How does a small protein hold on to a site where much of what is available is backbone? On this target, an acetyltransferase (GNAT) family protein from Motilibacter, a strand runs into a loop with helices alongside. A binder must line up hydrogen bonds with that main chain while fitting its side chains among nonpolar and charged neighbors. All structures and binding outcomes here are computed, and none is measured.

The target sequence is: MGTMTSDTLATTYAAVRGAVVDPALRDALVDVWVEGVNGGGAVGFLAPVTAADVAPVLEHKLASVLAGDYTLVVLSGPDGPVGLAFLERVYKPHMRHWATVTCVVVTPALQGRGLGRRLMEAVHETARAEGLEALRLAARDGHGLHEFYARLGYVEIGRFPDAIRVAPGDERDELLFWRRL

The starting minibinder, 69 residues long, is: MEELLEKAKEIVKKLLLPGSNDADIRVFMKDEDGDDVVLLFVYNPKTGKVKIYLITEDGDEEEIEEIEL

The binder's first strand pairs with the target's strand at Y13, A15 and R17. The loop before it meets target G18 through D22, and binder L15, in the first helix, rests against target V16 and L25. Each candidate is made from the best design so far, called the parent, and compared with it.

In the computational model, does A23Q, which replaces a first-strand alanine lying against target G18 and A19, tighten or loosen the complex? It loosens the modelled complex greatly, and the parent stays. The candidate cannot be placed reliably on the target, so its contacts are unknown. Glutamine probably needs more room than a methyl group occupies so close to the target's backbone.

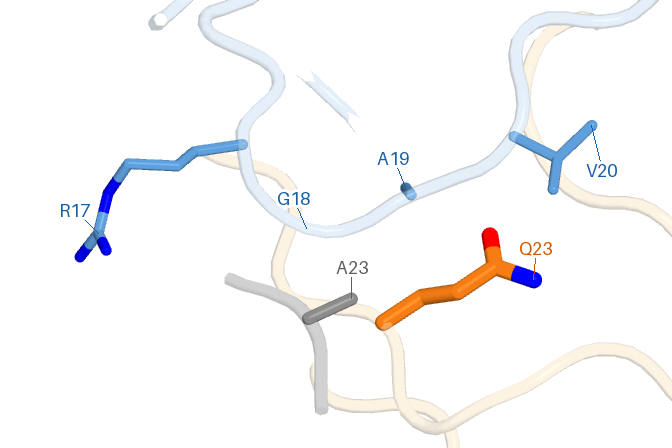
A23Q is shown near target R17, G18, A19 and V20, with the old side chain gray, the new one orange and target residues blue. Dashes in these pictures mark polar contacts in a single prediction; the text goes by what most predictions agree on, which may be fewer bonds.

Binder S20, in the loop, touches target A19 and hydrogen-bonds to the backbone of target V20. How does predicted affinity change with S20D? It falls steeply, and serine is retained. No trustworthy arrangement of the complex emerges. Aspartate is larger, charged and unable to donate a hydrogen bond as a hydroxyl can, any of which could spoil the fit.

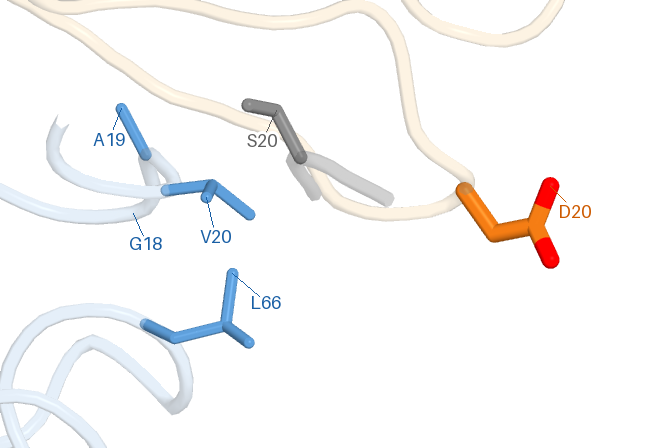
S20D is laid onto the parent's pose, beside target G18, A19, V20 and L66.

In the binder's first strand, F28 leans on target Y13 and pairs with its backbone, while M29 touches target T12. Does F28Y/M29H make the binder stickier? No, it is predicted to be less sticky, and neither substitution is kept. Both new residues preserve the old contacts, and Y28 also reaches target E125. The contacts do not explain the loss, and either substitution could be responsible.

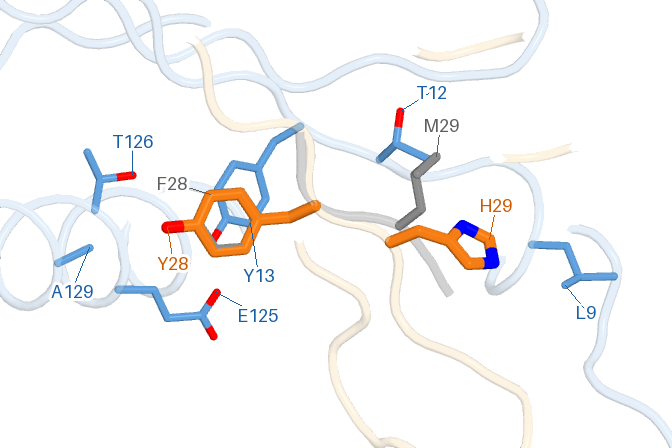
F28Y/M29H is shown with target residues including T12, Y13 and E125.

Following F28G, which removes the ring resting on target Y13, how does the binder compare with the parent? It is predicted to bind better and becomes the new parent. G28 keeps the backbone hydrogen bond to target Y13, and binder R26 now lies against that tyrosine in place of target A129. A bulky ring may crowd this spot, which would also fit the failure of the tyrosine candidate to help.

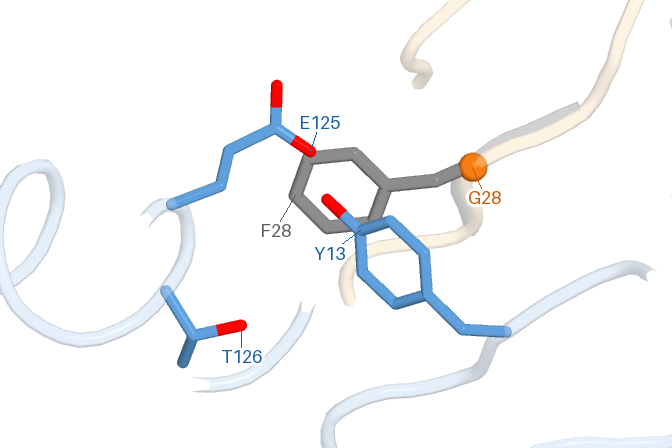
F28G is shown with target Y13, E125 and T126.

Binder D24, in the first strand, holds target R17 through both a backbone hydrogen bond and a salt bridge. Is D24E affinity-enhancing, affinity-reducing or neutral? It is neutral in the prediction, so the parent keeps aspartate. Glutamate makes both interactions, and binder L15 regains a contact with target L25. The flexible arginine can apparently meet a carboxylate at either length.

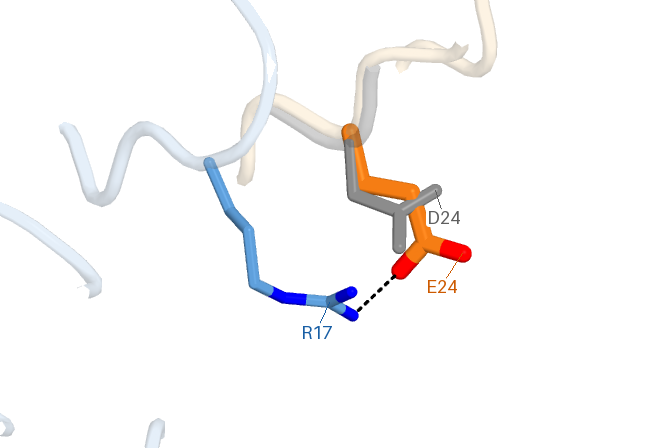
D24E is shown beside target R17.

Does P18L, at a binder loop proline that only grazes target V20, weaken binding? Yes, predicted binding is far weaker, and proline stays. Leucine finds no lasting contact, binder S20 loses its hold on target A19 and V20, and binder N21 loses its backbone hydrogen bond to target G18. Proline restricts backbone rotation, so it probably shapes the loop for its neighbors.

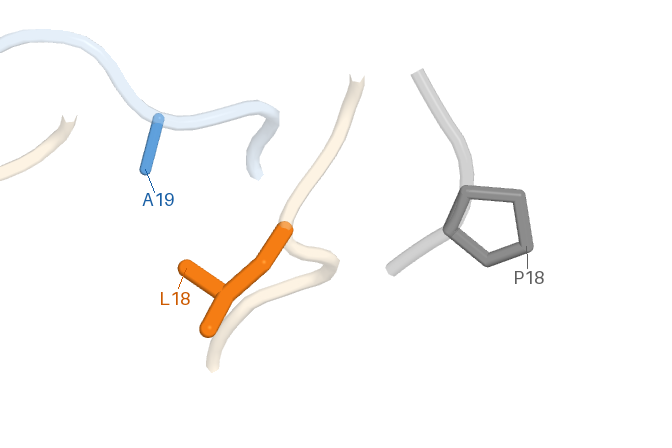
P18L is shown near target A19, with the parent laid onto the candidate's pose.

The binder's D22, also in the loop, brushes target R17 and G18. Does D22H tighten or loosen the modelled complex? Neither; it is about unchanged, and the parent stands. Histidine touches the same residues just as lightly, suggesting that a negative charge here contributes little despite the nearby arginine.

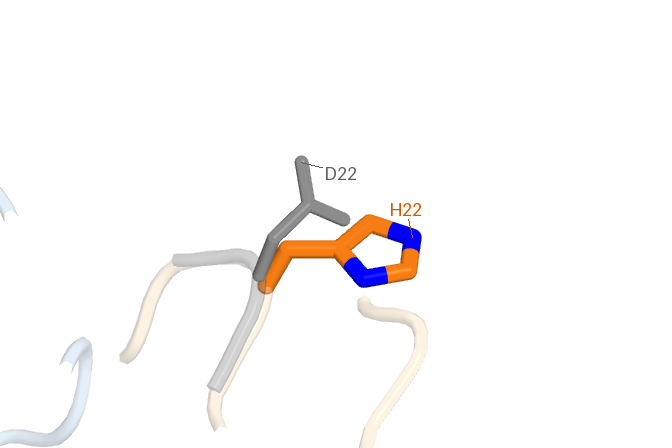
Binder substitution D22H is shown, with no target residue close enough to draw.

What happens to predicted affinity with L16A, which trims a binder loop leucine in faint contact with target A19? It holds steady, and the substitution is not carried forward. A16 forms a backbone hydrogen bond with target V20 and settles against target V20 and D22. Added contacts do not guarantee a better design, and these do not reveal why nothing is gained.

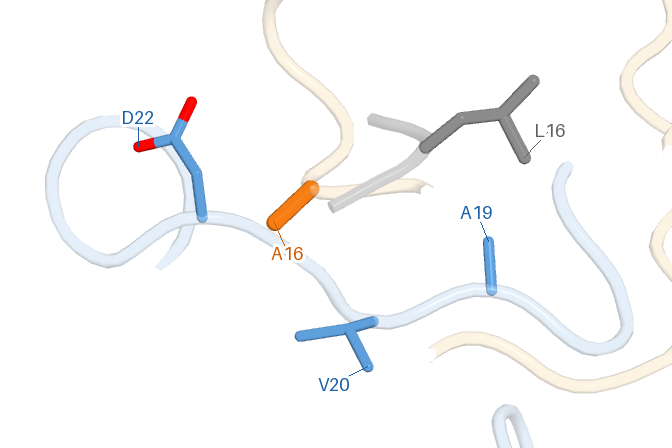
L16A is shown with target A19, V20 and D22.

Does S20H, replacing the loop serine that engages target A19 and the V20 backbone, make the binder stickier? No, it is computed to be far less sticky, and the parent remains. Histidine makes no stable contact, binder L17 leaves target D22, and the backbone bond between binder N21 and target G18 disappears. Since aspartate also fares badly, the position seems to need serine's small size, its hydroxyl, or both.

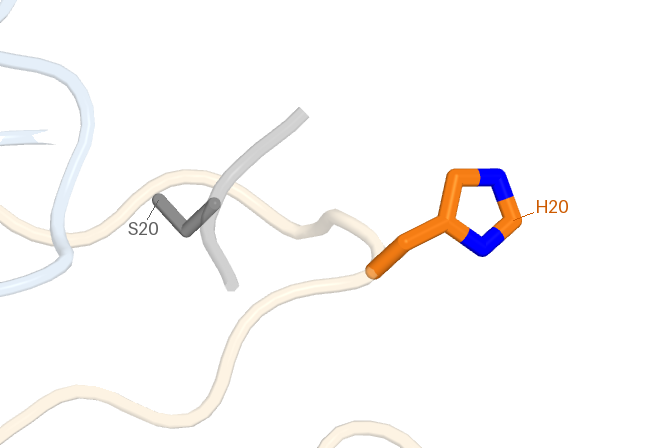
S20H is shown with the parent laid onto the candidate's pose and no target residue near enough to draw.

Binder I11, in the first helix, skims target T12 and A14, while binder L17, in the loop, rests on target V20 and D22. Following I11L/L17I, how does the candidate compare with the parent? It is predicted to bind worse and is set aside. L11 skims only target A14, and I17 keeps target V20 but loses D22. Isoleucine branches next to the backbone and may suit this loop poorly, although the two substitutions cannot be separated here.

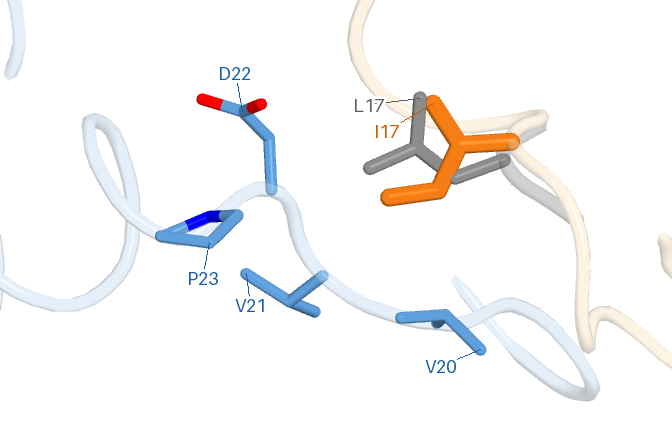
L17I is shown with target V20, V21, D22 and P23.

In the parent, helix residue L15 sits against target V16, and loop residue D22 lightly touches target R17 and G18. Does L15I/D22I count as affinity-enhancing, affinity-reducing or neutral? The model finds it neutral, and the parent is unchanged. I15 contacts target V16 and L25, while I22 stays at the fringe. The nonpolar patch under position 15 appears to accept either aliphatic side chain.

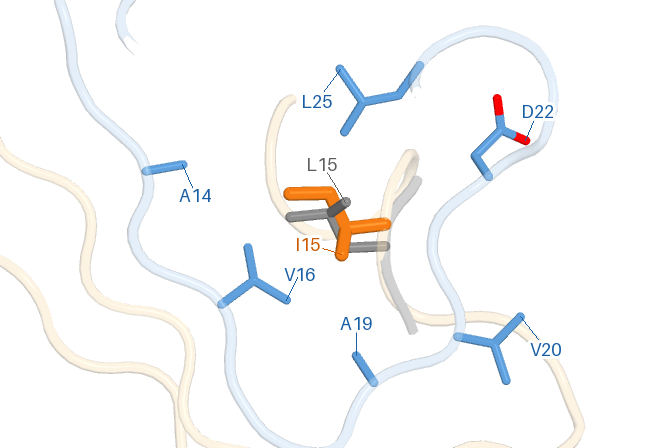
L15I is shown with target residues including V16 and L25.

Does I11L/A23E weaken binding, given that binder I11 scarcely reaches target T12 and A14 and binder A23 lies against target G18 and A19? Yes, predicted binding weakens sharply, and both substitutions are dropped. L11 now rests on target A14, E23 still meets G18 and A19, and binder L15 and R26 pick up target L25 and A129, respectively. However, binder D24 loses both interactions with target R17, and binder I25 loses target V16. Together with A23Q, this suggests that a long side chain at 23 pries the strands apart, though I11L may contribute.

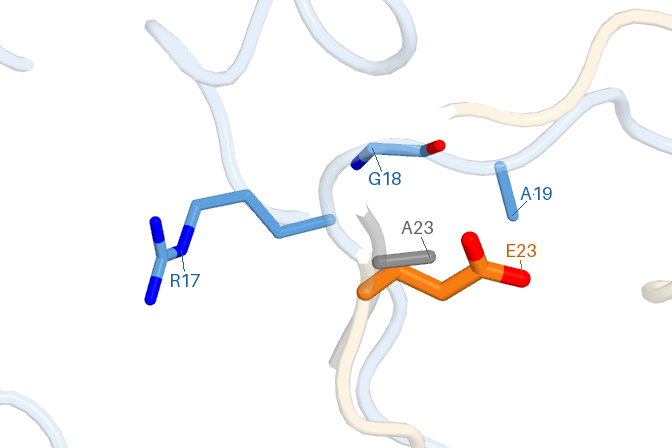
A23E is shown with target R17, G18 and A19.

In the model, does L17G, which removes the loop side chain lying on target V20 and D22, tighten or loosen the complex? It tightens the modelled complex, and this candidate becomes the parent. G17 makes a backbone hydrogen bond with target V20, and binder L15 gains contact with target L25. Glycine's small size and conformational freedom probably let the main chain approach where leucine or isoleucine holds it away.

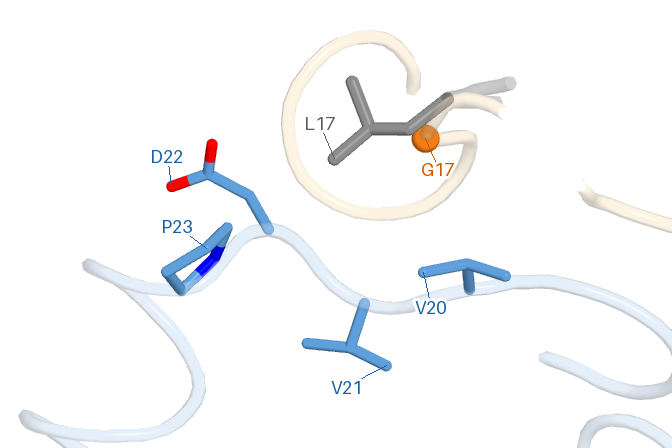
L17G is shown with target V20, V21, D22 and P23.

Binder D24 has its backbone bond and salt bridge to target R17, whereas L69, at the binder's C terminus, has no consistent target contact. How does predicted affinity respond to D24E/L69Q? It rises, and both substitutions pass into the new parent. E24 keeps the same interactions and Q69 still makes no lasting contact, so the interface offers no clear explanation. D24E alone is neutral in an earlier parent, which hints at a role for L69Q or for the combination.

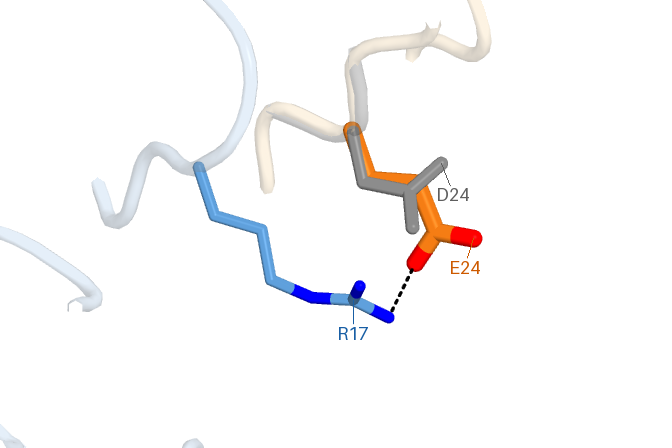
The D24E substitution of this pair is shown beside target R17.

In the binder's first strand, E24 is paired with target R17, and R26 lies against target Y13 and A129 while bonding to the backbone of target A15. Does E24V/R26I make the binder stickier? No, it is expected to be less sticky, and the parent stays. Both backbone bonds survive, V24 rests against target R17 without a salt bridge, and I26 touches target Y13 and T126. Valine and isoleucine generally favor strands, but that may not repay the lost charge pair or arginine's reach. Neither substitution is tested alone.

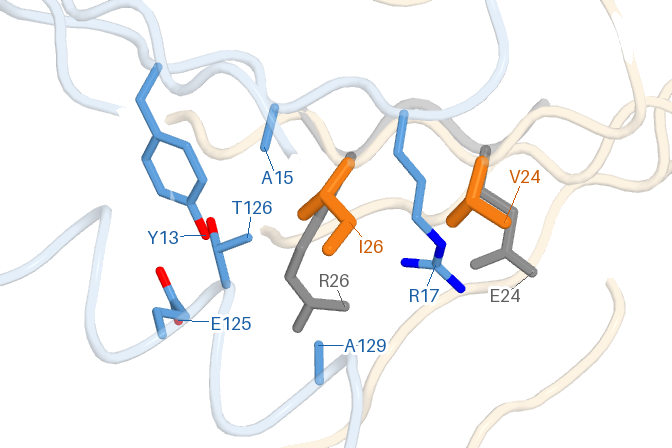
E24V/R26I is shown with target Y13, A15, R17, E125, T126 and A129.

Following G17V, at the loop glycine whose backbone bonds to target V20, how does the binder compare with the parent? It is predicted to bind worse, so glycine is kept. V17 touches target V20 without the hydrogen bond, and binder K14 loses a backbone bond to target D22. As with leucine and isoleucine, a side chain here seems to get in the way of main-chain pairing.

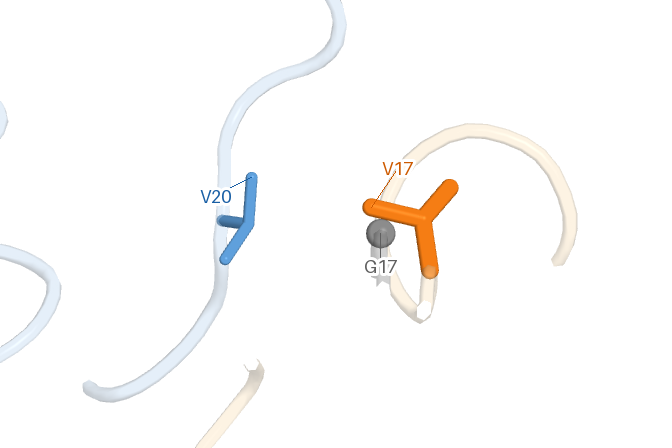
G17V is shown beside target V20.

Is E24D, which shortens the binder residue holding target R17 by backbone bond and salt bridge, affinity-enhancing, affinity-reducing or neutral? It is computed to be neutral, and the parent keeps glutamate. Aspartate preserves both interactions, so the two acids again look interchangeable. This points toward L69Q as the source of the earlier gain, by a route the contacts do not show.

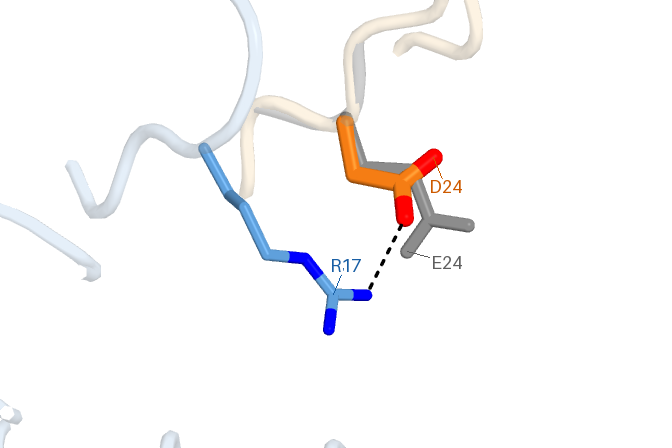
E24D is shown beside target R17.

The best design overall carries L17G/D24E/F28G/L69Q. It is predicted to bind far better than the starting design, and its interface is modelled with confidence.

Its sequence is: MEELLEKAKEIVKKLLGPGSNDAEIRVGMKDEDGDDVVLLFVYNPKTGKVKIYLITEDGDEEEIEEIEQ

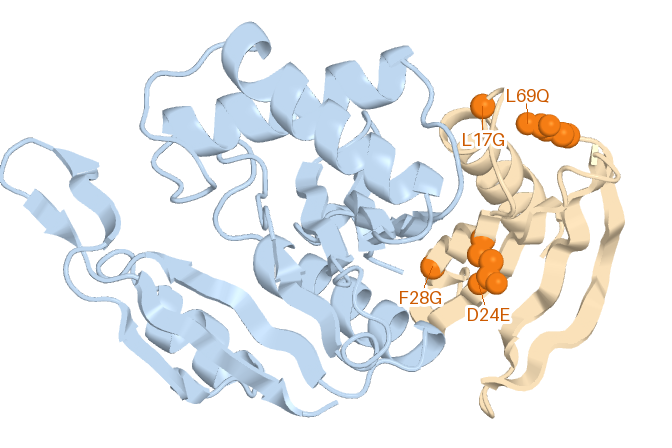
The whole final complex is shown with the target pale blue, the binder pale orange and the side chains that differ from the start as orange spheres.

The predictions favor a binder that brings its backbone close to this target. Binder positions 24, 26 and 28 pair with target R17, A15 and Y13, while positions 14, 17 and 21 bond to the main chain of target D22, V20 and G18. Glycine is the preferred residue among those tried at 17 and 28. The binder also does best with alanine at 23, serine's small hydroxyl side chain at 20, and proline at 18, which probably sets the loop's shape.

Around that backbone, the favored binder has an acid of either length at 24 for target R17 and an aliphatic residue at 15 for target V16 and L25. It retains I25 against target V16 and R26 against target Y13 and A129, although their individual worth is untested. Binder position 22 tolerates varied chemistry, and glutamine at 69 may help. The predictions argue against larger side chains at 20 or 23, branched nonpolar ones at 17, aromatic rings at 28, leucine in place of the loop proline, and making both 24 and 26 nonpolar.